The target was a DUF1830 domain-containing protein from Cyanophyceae, possibly a single domain of it: MIRFFPLAASSKVRCTYHNESDRFQIIRVIEEGQWLERTLAAGQRLKFEAYRNSHVDIYIADMAMMVLSDRLSCEGLID
The binder was a nanobody, numbered here sequentially from its first residue, and its starting sequence was: QVQLQESGGGLVQAGGSLRLSCAASGHISSIDFMGWFRQAPGKEREFVGAIIWSDGGTSYADSVKDRFTISRDNAKNTVYLEMNNLKPEDTAVYYCAAYEVLPSPSRPPSLRAYWGQGTQVTVSS

A model of the two together, with the target as the first chain:
Amino acid sequence: MIRFFPLAASSKVRCTYHNESDRFQIIRVIEEGQWLERTLAAGQRLKFEAYRNSHVDIYIADMAMMVLSDRLSCEGLID
Amino acid sequence: QVQLQESGGGLVQAGGSLRLSCAASGHISSIDFMGWFRQAPGKEREFVGAIIWSDGGTSYADSVKDRFTISRDNAKNTVYLEMNNLKPEDTAVYYCAAYEVLPSPSRPPSLRAYWGQGTQVTVSS
Repeated sequence: MIRFFPLAASSKVRCTYHNESDRFQIIRVIEEGQWLERTLAAGQRLKFEAYRNSHVDIYIADMAMMVLSDRLSCEGLID
Repeated sequence: QVQLQESGGGLVQAGGSLRLSCAASGHISSIDFMGWFRQAPGKEREFVGAIIWSDGGTSYADSVKDRFTISRDNAKNTVYLEMNNLKPEDTAVYYCAAYEVLPSPSRPPSLRAYWGQGTQVTVSS
């Protein structure tokens, strides 16, 4: 008998991202079909819920241009 | 459209202080953050500092950290730059900028920027 374990696949975990830079960052947490987007000032933290295998894109604004600075796994940001 | 008007520039002696203002008008409800840039003659425009409109979070360039302060007045839709302990190196045209983060399926996120015409700050030795 094949058993399906939907609880672990459907559970989100609490995460925190910390902008340790001295610049504004735009944080995009990307999940299938949707995304969360927030601007963080220097030293600010963003608390959010996401699946372990979701990613967080970190963008830095240079004048009017957005530059991808990093892409992080949410598993590495778990509280 | 968003219009930005800087004011408060002028001539000041080294070690002095000056407060710049940037008044925003037009369709300002879409603005996510505002900031200050400066450009000295013969140099590229450089970041000075910025403030998130909704929560007041700030960031500053290293060269002005601890000397400059950005604040906002939500009722007047105005951002201020308080400049203390001014140095001749701070001489520049100071520009206010406002940024709208556009909802977009594209990567990276889209930004729309609005700029003021600038105000001259001259620091004499």
All structures and all effects on binding described here were computed by a structure prediction model; none was measured in a laboratory.

The first variant carried an S to A swap at position 59, in CDR2 of the binder. The predicted effect was neutral, and the working design kept S59. The serine had packed against target residues R23 and F24, and its side chain had hydrogen-bonded to the backbone of A42. Alanine kept the packing but could not make that side-chain bond. A new backbone-to-backbone hydrogen bond between the neighboring binder residue T58 and A42 may have made up for the loss.

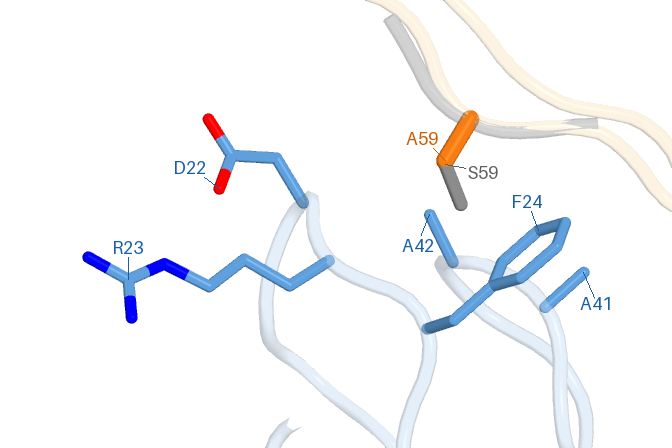
Close-up of S59A, with the old side chain in gray, the new one in orange and target residues including R23, F24 and A42 in blue. In every panel, a dashed line is a polar contact in that particular model; the description keeps to bonds found in a majority of the models.

The next variant made a T to W swap at position 58, also in CDR2. It was predicted to be deleterious, so T58 stayed. The threonine had made only marginal contact with F24, A41 and A42 of the target. The model did not settle on a reliable placement for the tryptophan variant, so no new contacts can be described. The much larger side chain may simply have been too bulky for this spot.

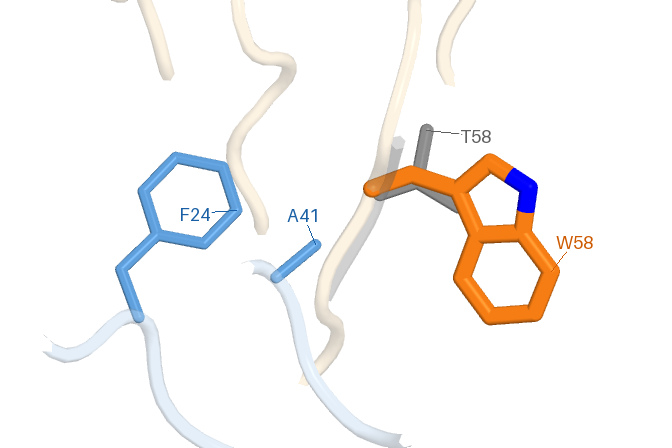
Close-up of T58W beside target residues F24 and A41.

At position 111, in CDR3, an L to F swap was predicted to be neutral, and the working design retained leucine. Both side chains packed on A64 and M66 of the target, so one hydrophobic group stood in for another. Elsewhere, binder residue Y99 lost its packing on M63, while R107 was no longer close to the like-charged R71. These changes may have offset each other, though the contacts do not settle the point.

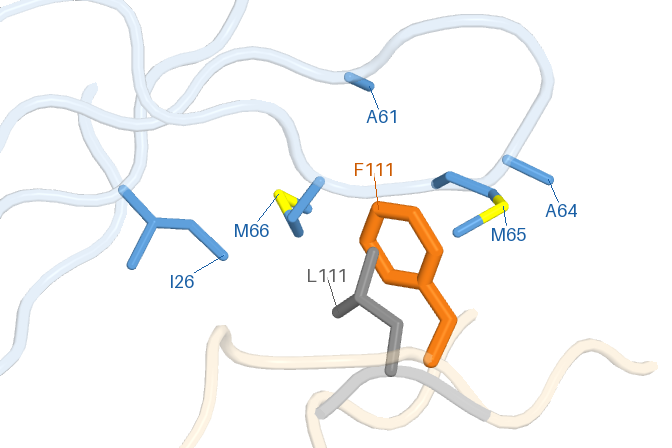
Close-up of L111F, with target residues including A64 and M66.

An A to Y swap at position 50, in CDR2, was predicted to destabilize the complex and was not carried forward. A50 had packed on F24 of the target as a small, nonpolar side chain. With tyrosine there, the model gave no dependable interface to compare. The added size is a plausible cause, since tyrosine needs far more room than alanine.

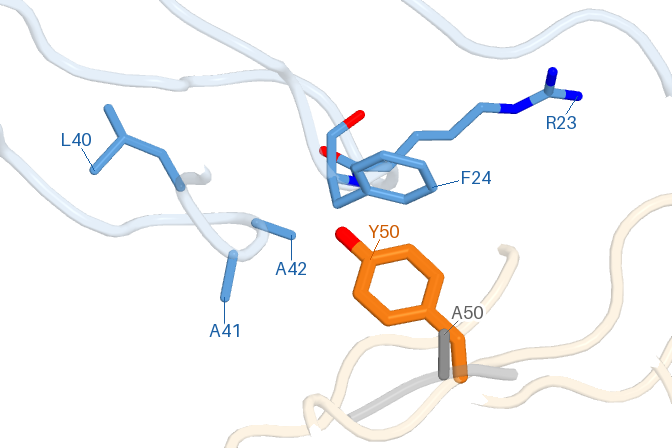
Close-up of A50Y, with target residues including F24, L40 and A41.

Position 59 was then revisited with an S to F swap. The predicted effect was negative, and serine remained in place. Phenylalanine cannot replace the serine side chain's hydrogen bond to the backbone of A42, but the alanine variant had lost the same bond without a predicted penalty. That loss alone therefore does not account for the result. The binding arrangement of the phenylalanine variant was too uncertain to show what went wrong.

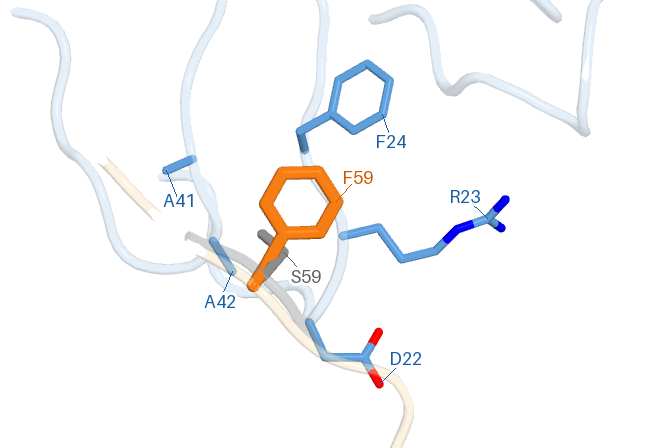
Close-up of S59F, with target residues including R23, F24 and A42.

An L to H swap at position 111 was predicted to be deleterious, and L111 was kept. The leucine had packed on A64 and M66, a nonpolar patch of the target. Histidine is more polar, which probably suited that patch less well; phenylalanine, which stayed nonpolar, had been tolerated at the same position. No trustworthy pose was obtained for the histidine variant, so its actual contacts remain unknown.

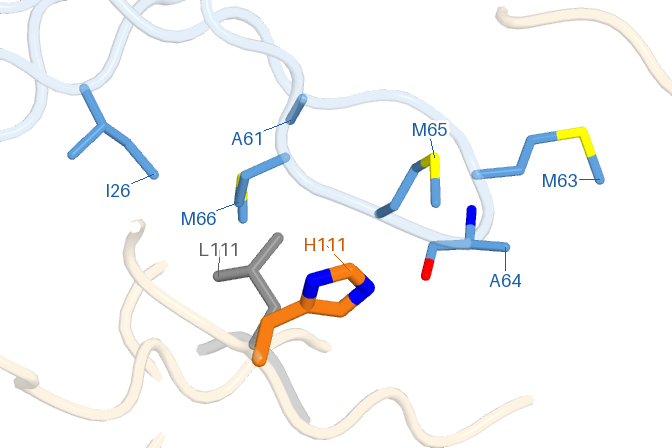
Close-up of L111H, with target residues including M63, A64 and M66.

In CDR3, a P to S swap at position 103 was predicted to be beneficial, and it was carried into the working design. The proline had made no lasting contact with the target. The serine packed on W35 and hydrogen-bonded to E37, a pairing that suits a small polar side chain next to an acidic one. Binder residue R107 also gained a hydrogen bond from its backbone to R28 and moved out of the neighborhood of the like-charged R71. The new contacts at position 103 offer a likely reason for the gain, although the shifts at R107 may have contributed.

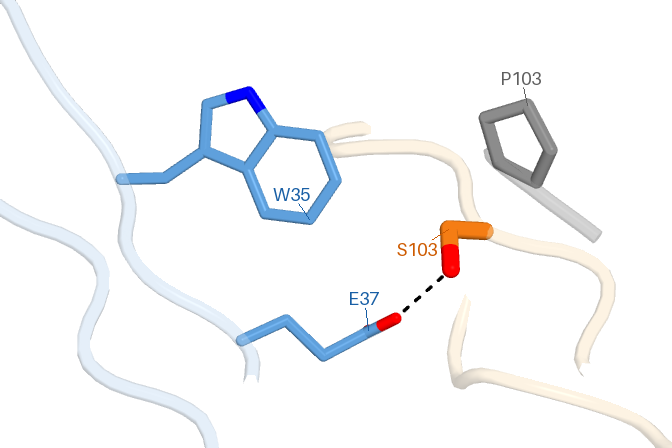
Close-up of P103S beside target residues W35 and E37.

With S103 in place, a Y to Q swap at position 99, in CDR3, was predicted to destabilize the complex. The working design therefore kept Y99. The tyrosine was by now only lightly in contact with M63 and A64, and the glutamine touched M63 just as lightly. Exchanging an aromatic side chain for a polar, nonaromatic one may have been unfavorable near these nonpolar residues, but such slight contacts explain the result only weakly.

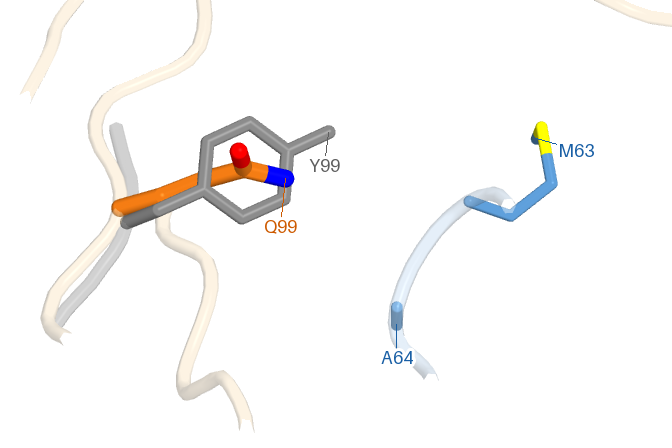
Close-up of Y99Q beside target residues M63 and A64.

A D to E swap at position 32, in CDR1, was predicted to be neutral, and aspartate was retained. D32 had no persistent contact with the target. The longer glutamate, with the same negative charge, packed on T39 and hydrogen-bonded to it, while V101 in CDR3 began packing on I26. On paper these were gains, yet they brought no clear predicted improvement, and the contacts do not show why.

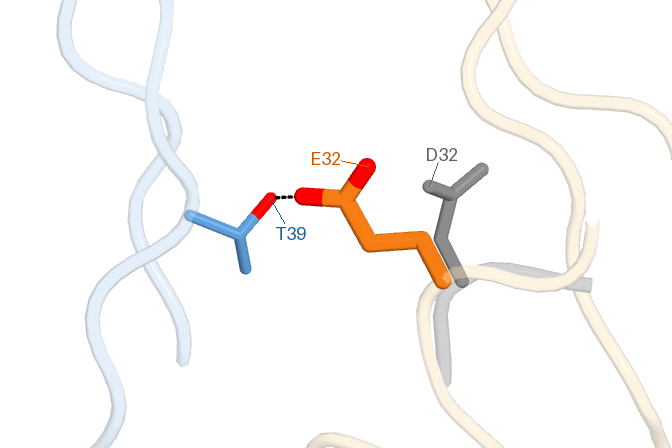
Close-up of D32E beside target residue T39.

An S to Y swap at position 59 had a strongly negative predicted effect, and the working design held on to serine. The serine still packed on R23 and F24 and bonded to the backbone of A42. For tyrosine, the model could not place the interface with confidence. Phenylalanine had also been unfavorable here, so a mid-sized aromatic ring may fit this site poorly, but no contact in the prediction confirms it.

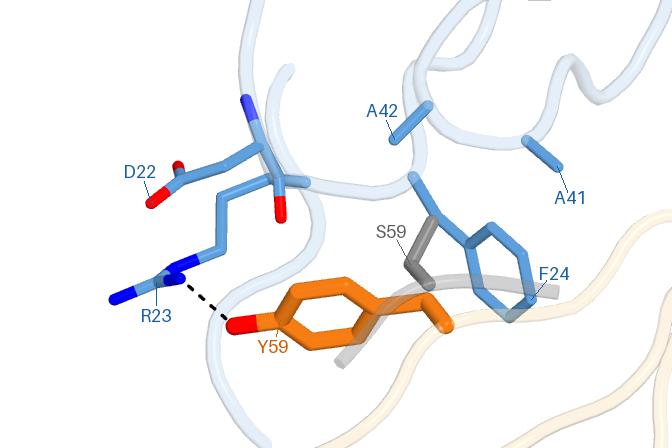
Close-up of S59Y, with target residues including R23, F24 and A42.

At position 105, in CDR3, a P to I swap was predicted to be neutral and was left out of the working design. Proline had packed on W35 of the target, and isoleucine, also nonpolar, did the same. The variant added a hydrogen bond from the backbone of residue 105 to R28, along with packing of V101 on I26. Keeping the nonpolar contact with W35 may explain why little was lost; the extra contacts gave no evident predicted advantage.

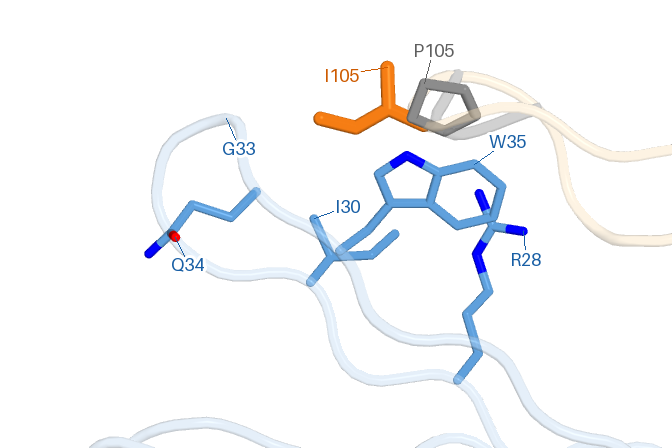
Close-up of P105I, with target residues including R28 and W35.

An F to W swap at position 33, in CDR1, was likewise predicted to be neutral, and F33 stayed. The phenylalanine had packed on F24 and T39. The larger tryptophan kept both contacts and reached I26 as well, while F47 came to pack on R23 and V101 on I26. Retaining a broad aromatic surface probably preserved what mattered, even though the wider set of contacts did not translate into a predicted gain.

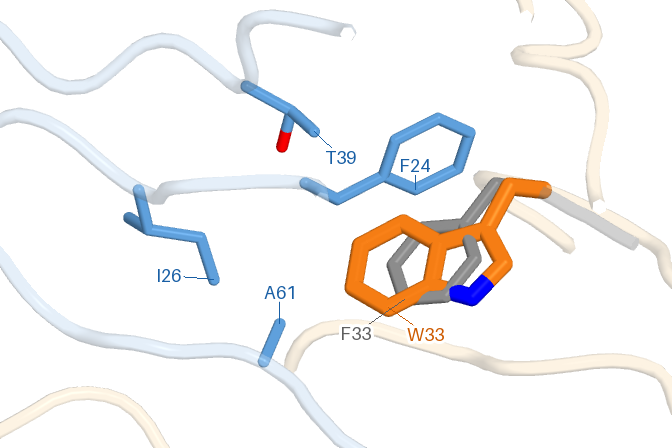
Close-up of F33W, with target residues including F24, I26 and T39.

An A to V swap at position 50 was predicted to be deleterious, so the alanine was kept. Where A50 had packed on F24, valine made only a fleeting contact with it. Nearby, I52 lost its packing on F24 and L40, and the framework residue F37 lost its contact with M63, while V101 gained packing on I26. Valine is only modestly larger than alanine, yet the added bulk may have been enough to disturb the surrounding CDR2 contacts.

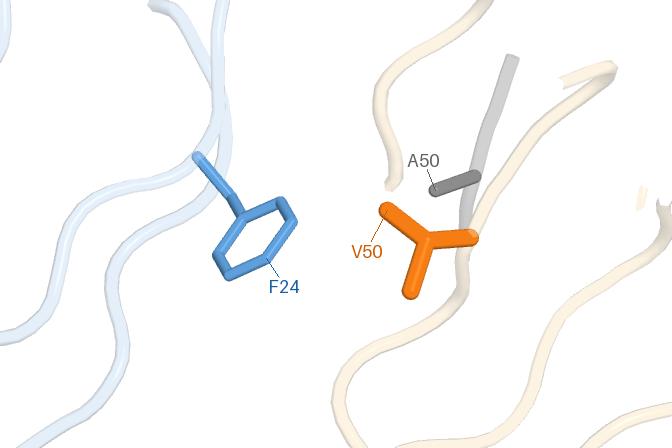
Close-up of A50V beside target residue F24.

An S to W swap at position 59 was predicted to stabilize the complex, and tryptophan entered the working design. The serine's packing on R23 and its hydrogen bond to the backbone of A42 disappeared, but W59 packed on F24 and A41. D32 gained a hydrogen bond to T39, and V101 packed on I26. In exchange, F37 lost M63, and both A50 and I52 lost F24. The large aromatic surface of tryptophan may have paid for these losses, but the contacts do not explain why it was accommodated when phenylalanine and tyrosine were not.

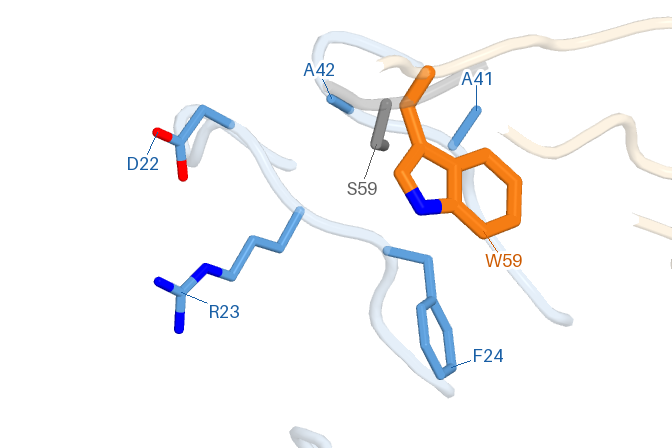
Close-up of S59W, with target residues including F24, A41 and A42.

In CDR2, an I to V swap at position 52 was predicted to be strongly destabilizing, and isoleucine remained. I52 had packed on T39, L40 and A41 of the target. Valine is also nonpolar but one carbon shorter, so it may have filled the space less completely. The model gave no firm pose for this variant, which leaves the exact loss unseen.

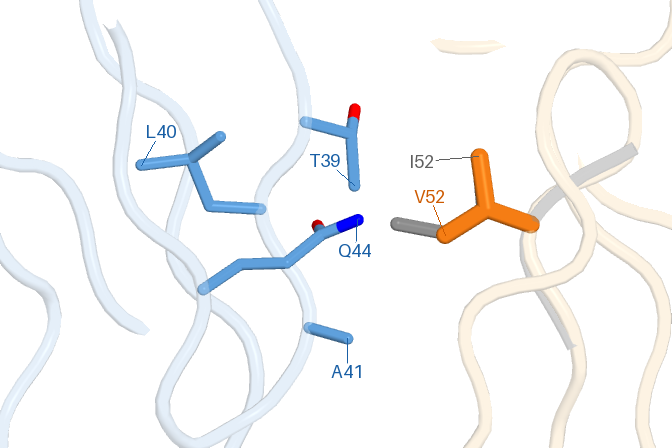
Close-up of I52V, with the variant laid onto the earlier design's pose, beside target residues T39, L40, A41 and Q44.

An F to D swap at position 33 was predicted to be highly deleterious and was not adopted. In the working design, F33 packed on F24 and T39. Aspartate is small and negatively charged and offers no aromatic surface to F24, which is a probable reason for the large predicted penalty. The variant's own contacts could not be read reliably.

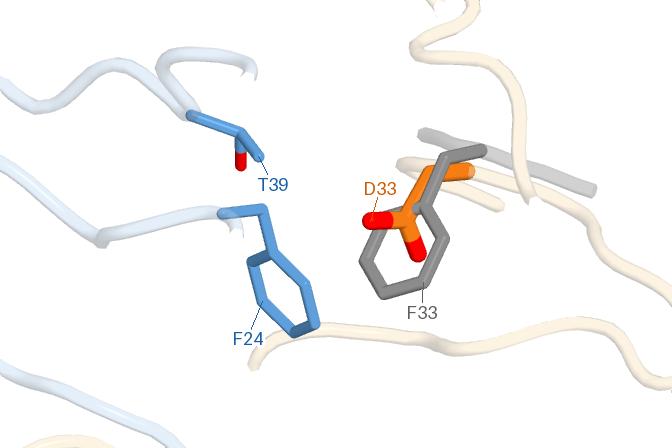
Close-up of F33D beside target residues F24 and T39.

A much milder chemical change at the same position, F to Y, also had a strongly negative predicted effect, and F33 was retained. Tyrosine keeps the ring that packed on F24 and T39 but adds a hydroxyl. That polar group may have been poorly accommodated, although the larger tryptophan had been tolerated in an earlier working design. With no credible placement for tyrosine, the cause stays open.

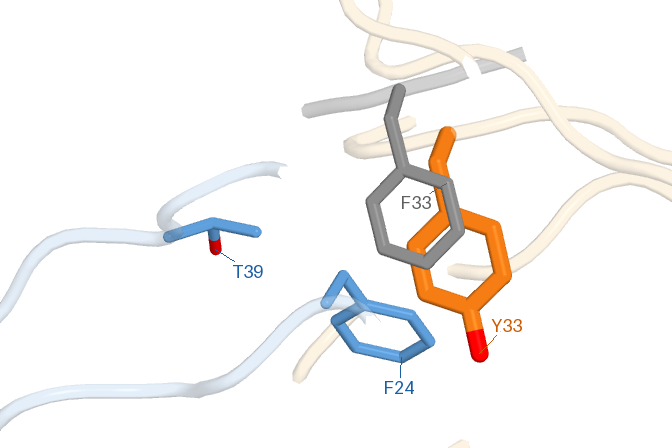
Close-up of F33Y beside target residues F24 and T39.

A P to Y swap at position 105 was predicted to destabilize the complex, and the proline stayed. Tyrosine still packed on W35, just as proline had. However, S103 lost its own packing on W35, and D32 lost its hydrogen bond to T39. The bulkier side chain may have crowded out S103, which would make the swap costly despite the preserved contact at position 105.

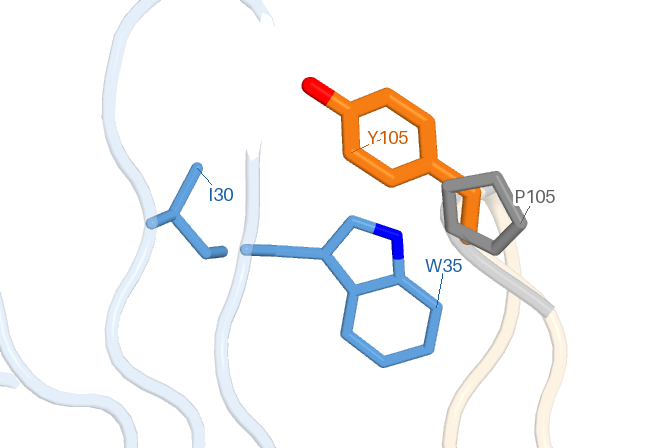
Close-up of P105Y beside target residues I30 and W35.

A Y to F swap at position 99 was predicted to be beneficial, and phenylalanine joined the working design. Neither side chain had a stable contact with the target in this context, so the effect was not a direct one that the contacts can show. The one recorded gain lay elsewhere: D55, in CDR2, formed a salt bridge with R38 of the target. Removing the tyrosine hydroxyl made residue 99 less polar, but how that relates to the new salt bridge is unclear.

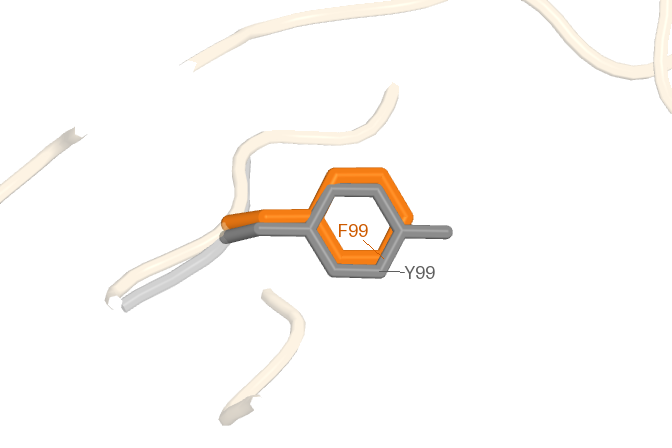
Close-up of Y99F, where no target residue lies close enough to be drawn.

This last working design was the best overall. It combined P103S, S59W and Y99F, and its binding was predicted to be far stronger than that of the starting design, with moderate confidence in the modelled interface. Its sequence was: QVQLQESGGGLVQAGGSLRLSCAASGHISSIDFMGWFRQAPGKEREFVGAIIWSDGGTWYADSVKDRFTISRDNAKNTVYLEMNNLKPEDTAVYYCAAFEVLSSPSRPPSLRAYWGQGTQVTVSS

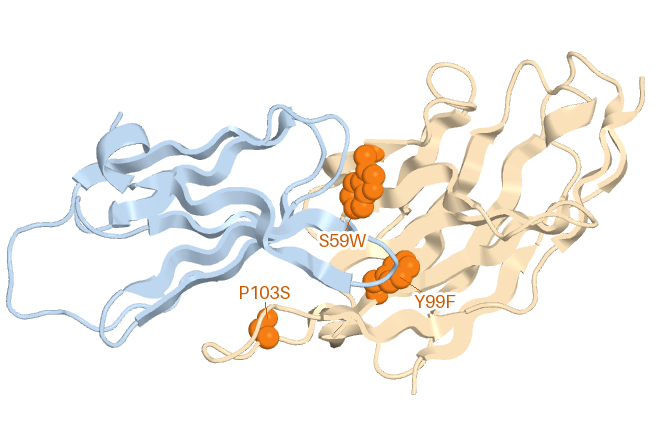
The whole final complex, with the target in pale blue, the binder in pale orange and the side chains that differ from the start as orange spheres.

Taken together, the predictions favored a binder that presents a mostly nonpolar surface to this target, with a few well-placed polar contacts. In CDR1, position 33 called for a large aromatic side chain against F24 and T39: phenylalanine served, tryptophan was tolerated, and tyrosine and aspartate were both strongly disfavored. In CDR2, position 52 favored isoleucine over the shorter valine against T39, L40 and A41, and position 50 favored small alanine over valine or tyrosine. Position 58 did not accept tryptophan, whereas position 59 did. There, serine and alanine were roughly equivalent, and phenylalanine and tyrosine were unfavorable, so aromatic residues should not be treated as interchangeable. These comparisons were not all made in the same working design, which leaves some doubt.

In CDR3, position 103 favored a small polar serine that could reach W35 and E37. Position 105 favored a compact nonpolar residue against W35, with proline and isoleucine similar and tyrosine worse. Position 111 favored a nonpolar side chain near M66, where leucine and phenylalanine were similar and histidine was worse. Position 99 favored phenylalanine over tyrosine and disfavored glutamine, for reasons the contacts leave largely unexplained.

Charge also deserves attention. D55 was modelled in a salt bridge with R38 and a hydrogen bond to Q44, which argues for keeping an acidic residue there, although no swap tested it. D62 remained close to the like-charged D22, a possible weakness that was also untested. The predictions advise against placing charge opposite F24, adding bulk at positions 50 or 58, and assuming that an extra contact will always improve binding: D32E, P105I and F33W all gained contacts without a clear predicted benefit.